# Substitutions in a minibinder against a probable phosphoglycerate mutase from Actinomycetes

Target sequence: MRFVFLRHGRTAENTVRRISTRRPGPSLDATGRRQAALAGRRLAALPNVVGVVTSPLRRAVETATIVAAAVDAPMQVAEELAECDAGEIEGRLHDDIAAQIDETWHRWLRLGDLDHPFSPAGECARSAVDRVGCLLERLDDRGGRDDTIVLVGHGTLFRIVLPHLCVNLTPEFVLADPGIDNVERVEVVRVAGSLRCESWRGNPLPEPIRATPR

Starting binder: MKKSKEEQIEDFMDELLDEKMKIAKNIIKHVFKNKLDFSKEELKDFVFEAVFGDEEIEDFFDEYIELGGSGPLSKEFIKKYEKRYDKELKKYEK

Modelled complex:
């Protein structure tokens, strides 16, 4: 099965970089709706798109609605795709707490401390990896080997979970990457029981990550 | 017999209207099937921006102008779309 992880379209909160991880969250702005339409047309060129699965957050549901219409496939909501719960820092501006956020990313990706919470009362990386991993197993069990599923969600969630789920991604690759922008996508395939990233933000992976599969 | 410029423009507009309405109908279907919370006006704006608000619209206007299209035909096209949108939405009201 092929999994296409798509970050939701733009919202007004993206321009001020406010931490927003809880339901319902902001709606798409006009640019975000246009981004979703373009993404949907590009995704409609992929073979065998059989479904769109979305985070329950409003911005993701709106993106998925436009994409599902464009690819002419059924849509469902999966709680497993919700953004990593920020805990006590919910609603804060990123710039006001940048050092705390950097420490959390360091613990998760560089030290492998997956049980460290995002902030007090927040979700840890292990919880996010486990719930997304469980979702992907369930989708594989229900679908065909050549099927493509689009997963609409969040940049932070994808950057946390994908280096721990894909055998050919490293935390160092994600830490060096500038981030997944609105409607950018990551393509992942299951090959011989393992998940492998084929493209990150529309680009093939740099060597040696891509060149050393097995 | 060779089609006139006016006939070519009308054929292009009809084809595009059908294409846009296919997408609009699918969006409306998903909204109601999944019980998404939109006001009537919010839904109209949401669908319109999703159907018309991308870079392909700019490509459409370039081709439309090359065929000899004009601003009045663009307004007529949007009015035709809105009439079809309103008719489709009525299927889900009540």

All structures and effects on binding described here were computed, not measured.

## 1. Binder positions 23, 38 and 49

The first step combined p.Ile23Ser, p.Phe38Tyr and p.Glu49Lys and gave a large predicted loss. The model could not place this variant reliably. In the starting binder, Ile23 grazed target Ala69, Phe38 lay against target Arg58 and Glu62, and Glu49 formed a salt bridge with target Arg33. Reversing that charge may have contributed.

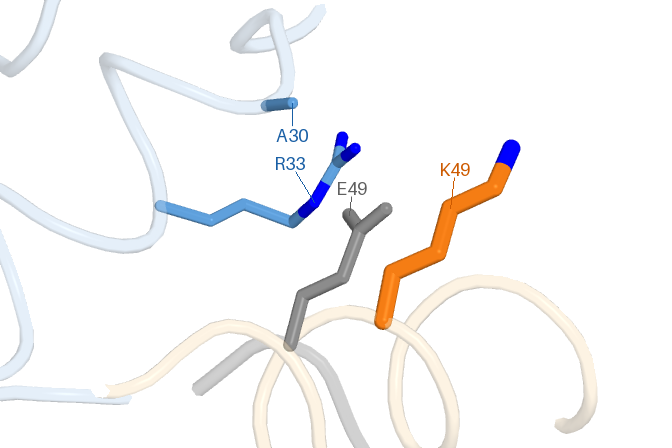
Binder p.Glu49Lys beside target Ala30 and Arg33, with the old side chain gray, the new one orange and target residues blue. Only one of the repeated predictions is pictured each time, with dashes for its possible hydrogen bonds; the text goes by what most predictions agree on, which may be fewer bonds.

## 2. Binder positions 37, 49 and 56

With p.Asp37Glu, p.Glu49Lys and p.Glu56Arg, the binder was far less likely to bind, by the model. No dependable complex emerged. Asp37 had made a backbone hydrogen bond to target Arg58, while Glu49 and Glu56 had paired with target Arg33 and Arg41. Making both glutamates basic plausibly replaced attraction with repulsion.

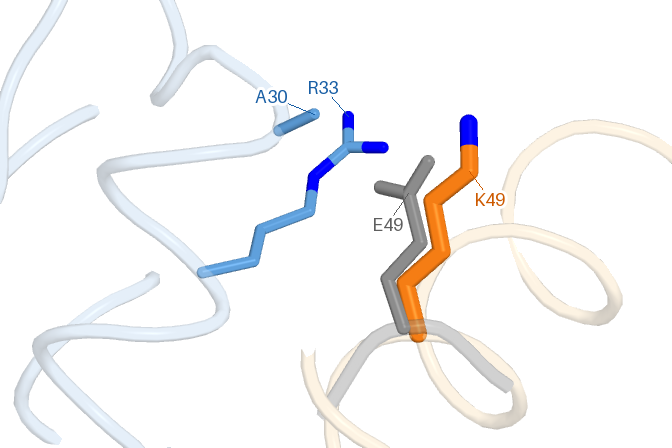
Binder p.Glu49Lys near target Ala30 and Arg33.

## 3. Binder positions 26, 27, 49 and 50

A large predicted loss followed p.Asn26Ala, p.Ile27Asn, p.Glu49Asp and p.Ala50Ile. The binding geometry became uncertain. Alanine could not reproduce the side-chain hydrogen bonding of Asn26, which had engaged target Ala69 and Asp72, and Asn27 put a polar group where isoleucine had met that alanine. Asp49 had less reach than glutamate, and Ile50 may have crowded target Ile66.

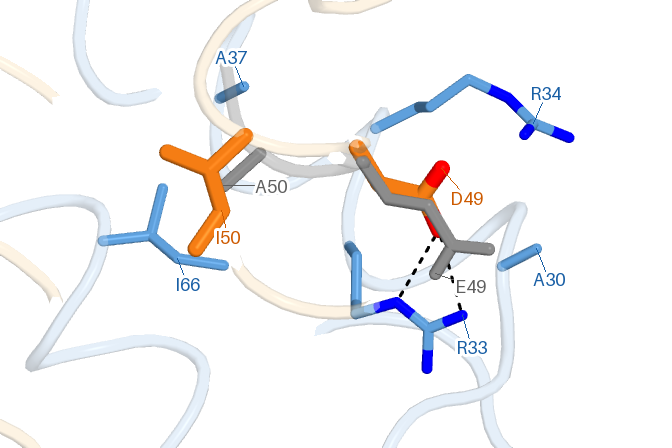
Binder p.Glu49Asp and p.Ala50Ile with target Arg33, Arg34 and Ile66.

## 4. Binder positions 36, 45 and 56

The substitutions p.Leu36Ala, p.Asp45Ser and p.Glu56Lys caused a large predicted loss, with no trustworthy placement. Asp45 had only brushed target Arg33. The likelier causes were trimming Leu36, a loop residue resting on target Val61, and reversing the charge that faced target Arg41.

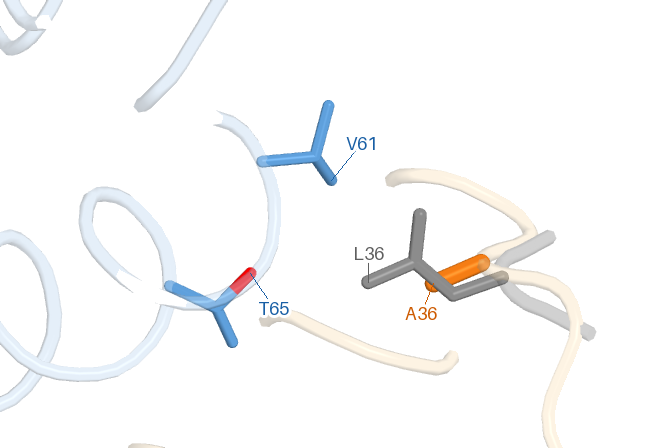
Binder p.Leu36Ala near target Val61 and Thr65.

## 5. Binder positions 30, 51 and 53

Together, p.His30Val, p.Val51Ala and p.Gly53Ser produced a predicted gain and were carried forward into the working design. In the binder's first helix, His30 had touched target Ala68, Ala69 and Pro74. Val30 kept the alanines and reached target Thr65 and Met75, a largely nonpolar patch suited to valine.

In the second helix, Gly53 had scarcely met target Arg34, whereas Ser53 lay against it and hydrogen-bonded to target Arg41. Position 51 made no steady contact either way. Binder Glu49 switched its salt bridge from target Arg33 to Arg34, and binder Leu36 reached target Met75. No single substitution could be credited.

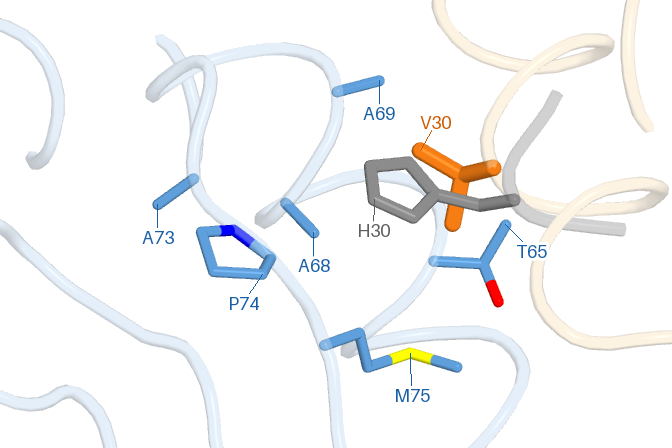
Binder p.His30Val among target Thr65, Ala68, Ala69, Pro74 and Met75.

## 6. Binder positions 38, 49 and 84

Relative to the new working design, p.Phe38Tyr, p.Glu49Lys and p.Arg84Glu gave a large predicted loss. Tyr38 stayed against target Arg58, and position 84 remained off the interface. Lys49 gave up the salt bridge to target Arg34 and brought positive charge near target Arg33, apparently unfavorable with no acid added nearby. Binder Ile27 and Val30 also left target Ala69.

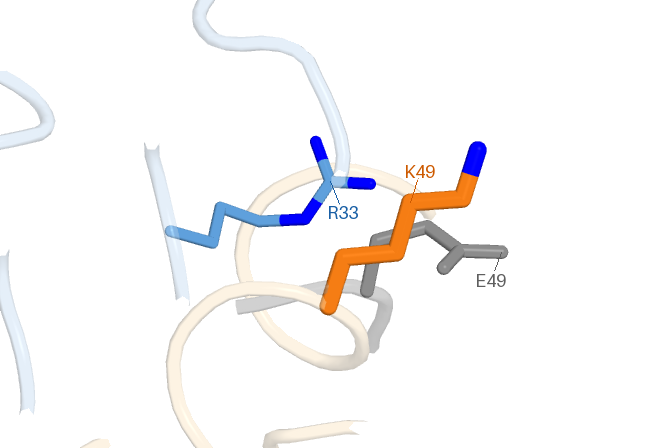
Binder p.Glu49Lys at target Arg33, with the old binder laid onto the new pose.

## 7. Binder positions 30, 34, 49 and 56

The variant carrying p.Val30His, p.Asn34Tyr, p.Glu49Trp and p.Glu56Gln was much less likely to bind, by the model. His30 hydrogen-bonded to the backbone of target Ala73 but lost target Thr65 and Met75, while Tyr34 added contact with target Pro74. Neutral Trp49 and Gln56 could not maintain the salt bridges to target Arg34 and Arg41, which probably outweighed the additions.

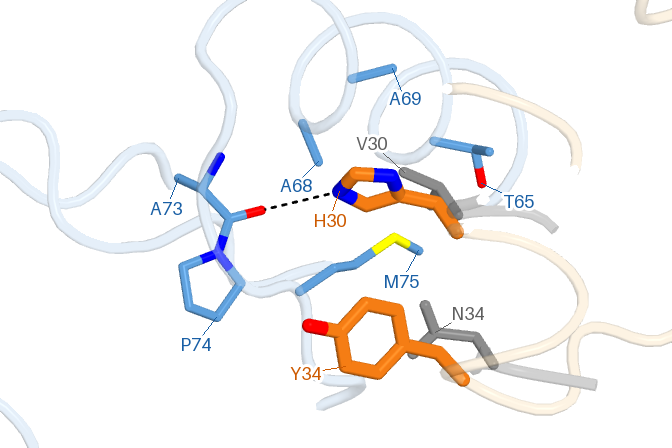
Binder p.Val30His and p.Asn34Tyr near target Ala68, Ala73, Pro74 and Met75.

## 8. Binder positions 36, 38 and 50

Introducing p.Leu36Gln, p.Phe38His and p.Ala50Ser led to a predicted loss. Leu36 had covered target Val61, Thr65 and Met75; glutamine kept the valine and hydrogen-bonded to the threonine but left the methionine. His38 lost steady contact with the target, while Ser50 remained against target Ile66. The more polar loop seemingly sacrificed packing that hydrogen bonds did not repay.

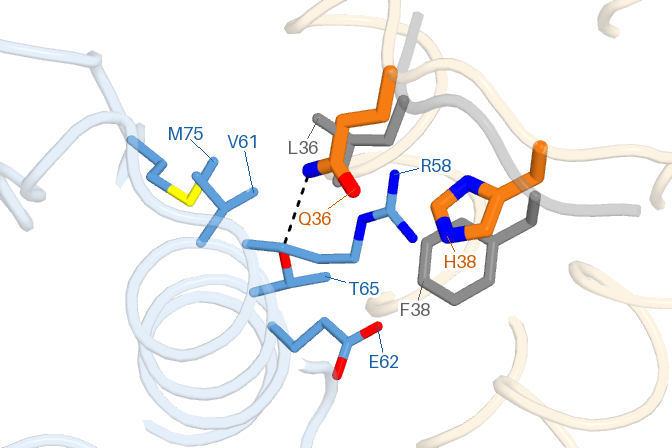
Binder p.Leu36Gln and p.Phe38His with target Arg58, Val61, Thr65 and Met75.

## 9. Binder positions 31, 38, 54 and 80

The combination of p.Val31Ile, p.Phe38Tyr, p.Asp54Tyr and p.Lys80Asp resulted in a large predicted loss. Ile31 met target Thr65 more fully, Tyr38 traded packing on target Arg58 for a hydrogen bond to target Glu62, and position 80 stayed clear. Tyr54, like the aspartate, only skimmed target Arg34, but binder Glu49 lost its salt bridge to that arginine. Reduced negative charge here may have mattered, although the contacts did not explain so large an effect.

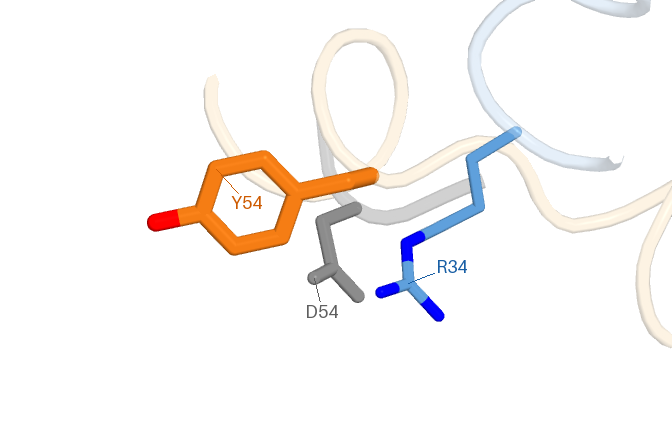
Binder p.Asp54Tyr beside target Arg34.

## 10. Binder positions 36, 49, 53 and 56

By the model, p.Leu36Arg, p.Glu49Val, p.Ser53Asn and p.Glu56Phe made binding far less likely. The variant could not be positioned with confidence. It lacked the glutamates that had paired with target Arg34 and Arg41, and the serine that had hydrogen-bonded to the latter. Arginine was also presumably a poor match for the nonpolar site around target Val61.

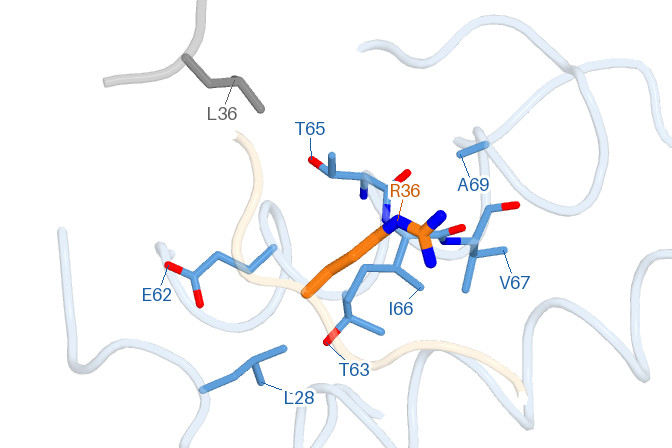
Binder p.Leu36Arg near target Glu62, Thr65 and Ile66, with the variant laid onto the earlier design's pose.

## 11. Binder positions 30, 37, 38 and 55

This step made p.Val30Tyr, p.Asp37Asn, p.Phe38Tyr and p.Glu55Tyr, for a large predicted loss. No reliable arrangement was found. Tyrosine may have been too bulky for the space Val30 filled between target Thr65 and Met75. Asn37 also removed a negative charge beside target Arg58, where Phe38 had rested; Glu55 had been peripheral.

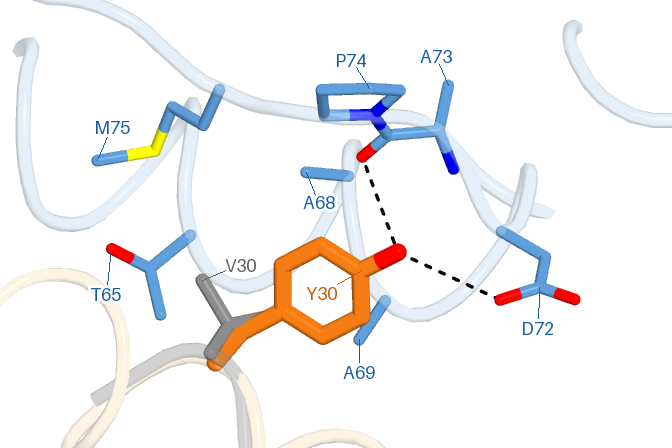
Binder p.Val30Tyr among target Thr65, Ala68, Ala69 and Met75.

## 12. Binder positions 27, 49 and 56

A large predicted loss came from p.Ile27Val, p.Glu49Lys and p.Glu56Trp. The binder shifted, with Val27 meeting target Thr65 in place of Ala69, and Val30 leaving target Thr65 and Ala68. Lys49 sat near the like charge of target Arg33, and Trp56 made no steady contact. The salt bridges to target Arg34 and Arg41 were thus lost without replacement, a likely cause.

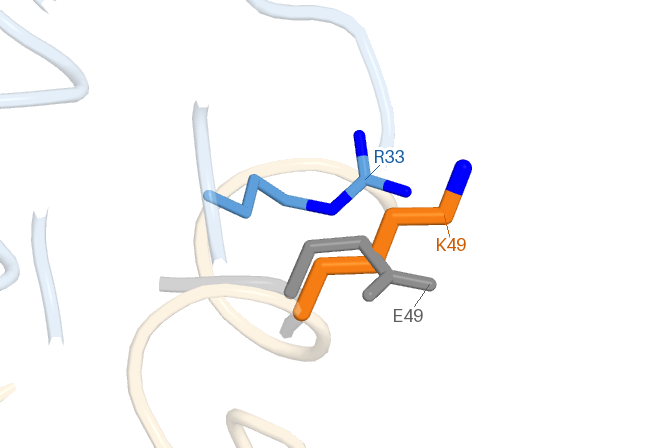
Binder p.Glu49Lys beside target Arg33, with the old binder laid onto the new pose.

## 13. Binder positions 31, 36, 49 and 53

After p.Val31Ala, p.Leu36Phe, p.Glu49Asn and p.Ser53Pro, the model rated binding much less likely. Position 31 remained marginal, and Phe36 exchanged target Met75 for Glu62. Asn49 lost the salt bridge to target Arg34, and Pro53 lost the hydrogen bond to target Arg41. Proline, which lacks a backbone amide hydrogen, may also have strained the second helix.

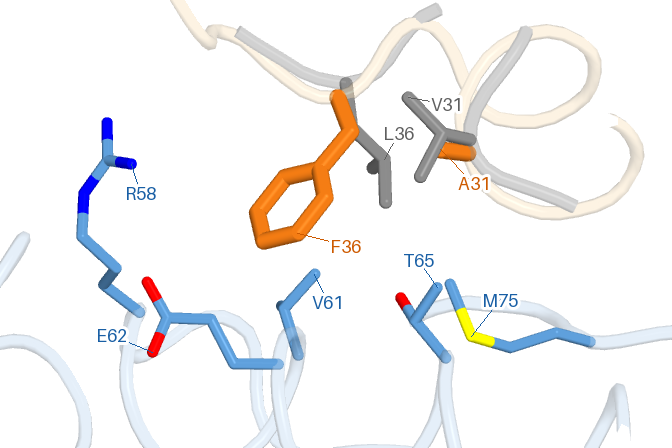
Binder p.Leu36Phe and p.Val31Ala near target Val61, Glu62, Thr65 and Met75.

## 14. Binder positions 27, 37, 49 and 53

The substitutions p.Ile27Gly, p.Asp37Glu, p.Glu49Lys and p.Ser53Asp yielded a predicted gain, and all entered the working design. The binder shifted on the target. Gly27 gave up target Ala69, binder Val30 left target Thr65 and Ala68, and binder Asn26, Asn34 and Phe38 reached target Met75, Val77 and Glu62, respectively. The longer Glu37 kept the backbone hydrogen bond to target Arg58 and also touched target Pro24.

Lys49 still lay near target Arg33, but Asp53, one helical turn along, now formed a salt bridge with that arginine. This acid may explain why a lysine previously seen only in losing variants was tolerated, although no substitution was tested alone.

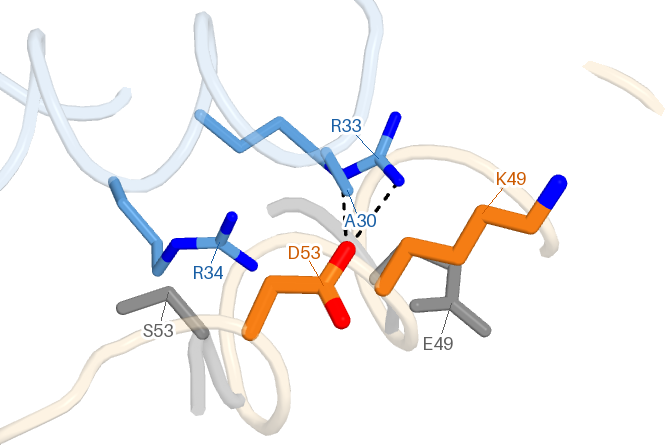
Binder p.Ser53Asp and p.Glu49Lys near target Ala30, Arg33 and Arg34, with the old binder laid onto the new pose.

## 15. Binder positions 22, 36, 37 and 42

Against this working design, p.Lys22Ala, p.Leu36Trp, p.Glu37Tyr and p.Glu42Lys brought a large predicted loss. The model settled on no convincing complex. Lys22 had touched target Ala69, and Glu42 had formed a salt bridge with target Arg58. Reversing that charge, or crowding target Val61 and Pro24 with large rings, could have been responsible.

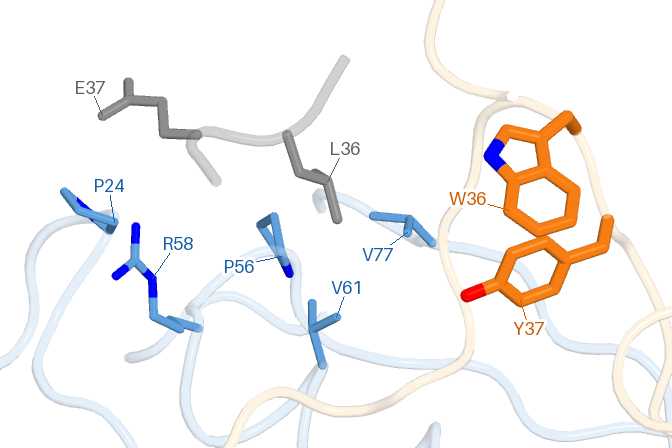
Binder p.Leu36Trp and p.Glu37Tyr near target Pro24, Arg58 and Val61, with the variant laid onto the earlier design's pose.

## 16. Binder positions 37, 38 and 45

Predicted binding was essentially unchanged by p.Glu37Asp, p.Phe38Tyr and p.Asp45Glu, and they were not retained. Asp37 lost target Pro24 but kept the backbone hydrogen bond. Tyr38 preserved the ring's contacts and added a hydrogen bond to target Glu62, while binder Phe46 left target Ile66. Position 45 made no steady contact. Tyrosine at 38 therefore appeared tolerable, at least in this setting.

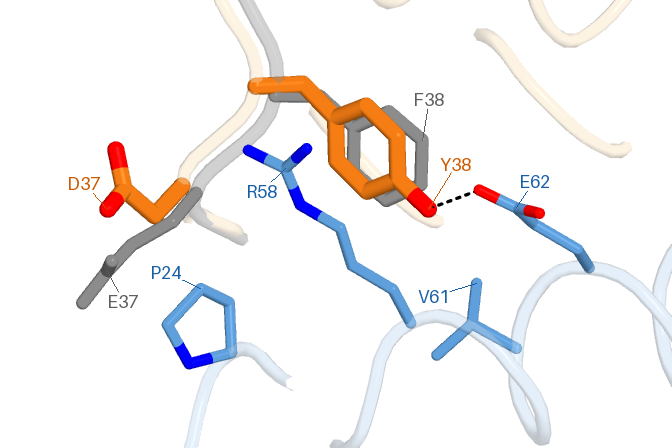
Binder p.Phe38Tyr and p.Glu37Asp with target Pro24, Arg58 and Glu62.

## 17. Binder positions 36, 46, 49 and 56

Combining p.Leu36Ala, p.Phe46Val, p.Lys49Phe and p.Glu56Lys gave a large predicted loss. The binder's placement was unresolved. Phe46 had spanned target Glu62, Thr65 and Ile66, and shrinking it along with Leu36 probably hollowed out the interface. Any relief from removing the positive charge beside target Arg33 evidently did not offset this and the charge reversal facing target Arg41.

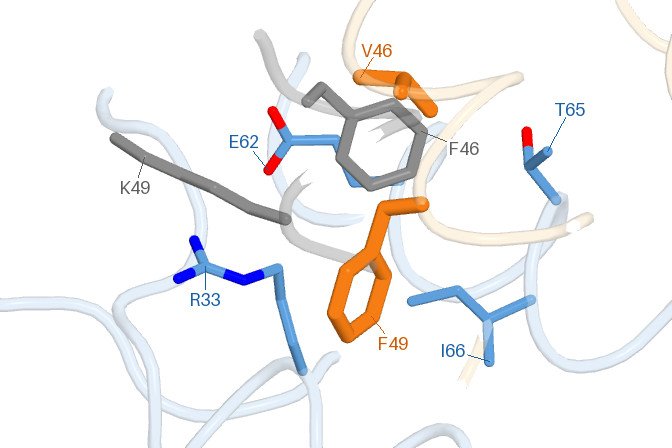
Binder p.Phe46Val and p.Lys49Phe near target Arg33, Glu62, Thr65 and Ile66.

## 18. Binder positions 26, 30, 37 and 38

With p.Asn26Gln, p.Val30Thr, p.Glu37Arg and p.Phe38Ile, binding was less likely, by the model. Gln26 moved from target Met75 to Ala68, Ala69 and the Ala73 backbone, while Thr30 stayed on the methionine. Arg37 lost the backbone hydrogen bond to target Arg58, Ile38 lost target Glu62, and binder Asp53 no longer paired with target Arg33. These lost contacts plausibly dominated.

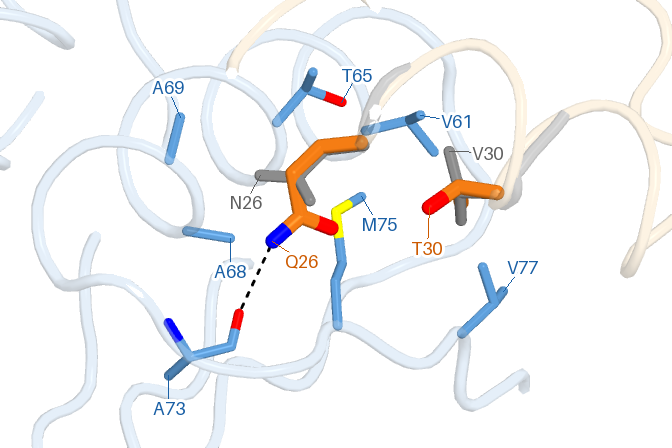
Binder p.Asn26Gln and p.Val30Thr near target Ala68, Ala69, Ala73 and Met75.

## The resulting design and what the predictions favored

The working design from step 14 was the best overall, with a confidently modelled interface and a predicted gain over the start. It carried p.Ile27Gly, p.His30Val, p.Asp37Glu, p.Glu49Lys, p.Val51Ala and p.Gly53Asp.

Final binder: MKKSKEEQIEDFMDELLDEKMKIAKNGIKVVFKNKLEFSKEELKDFVFKAAFDDEEIEDFFDEYIELGGSGPLSKEFIKKYEKRYDKELKKYEK

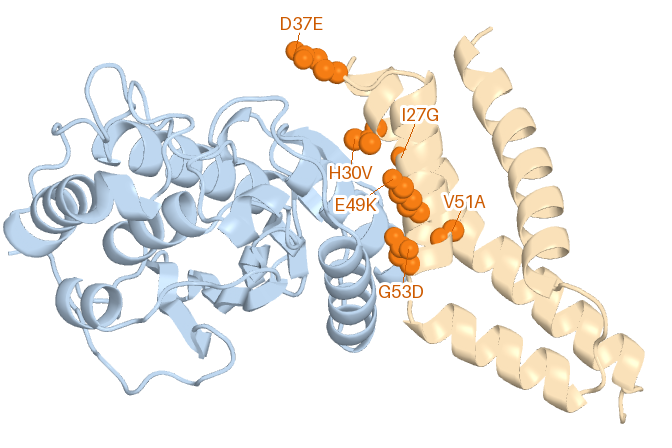
The final complex, with the target pale blue, the binder pale orange and side chains differing from the start as orange spheres.

The predictions favored a nonpolar center: a compact residue at binder position 30 against target Met75, leucine at 36 on target Val61, phenylalanine or tyrosine at 38 against target Arg58 and Glu62, and Phe46 and a small Ala50 on target Ile66.

Around this center, they favored acids facing the target's arginines: binder Glu42 and an acidic residue at 37 near Arg58, binder Asp53 at Arg33, and binder Asp54 and Glu56 at Arg41. Lysine at binder position 49 appeared acceptable only alongside Asp53.

Every variant that replaced binder Leu36 or Glu56 suffered a predicted loss. Because substitutions always came in groups, these preferences remained inferences, but the predictions argued against shrinking the central side chains, adding bulky rings at 30 or 36, and removing acids from the arginine-facing surface without supplying another nearby.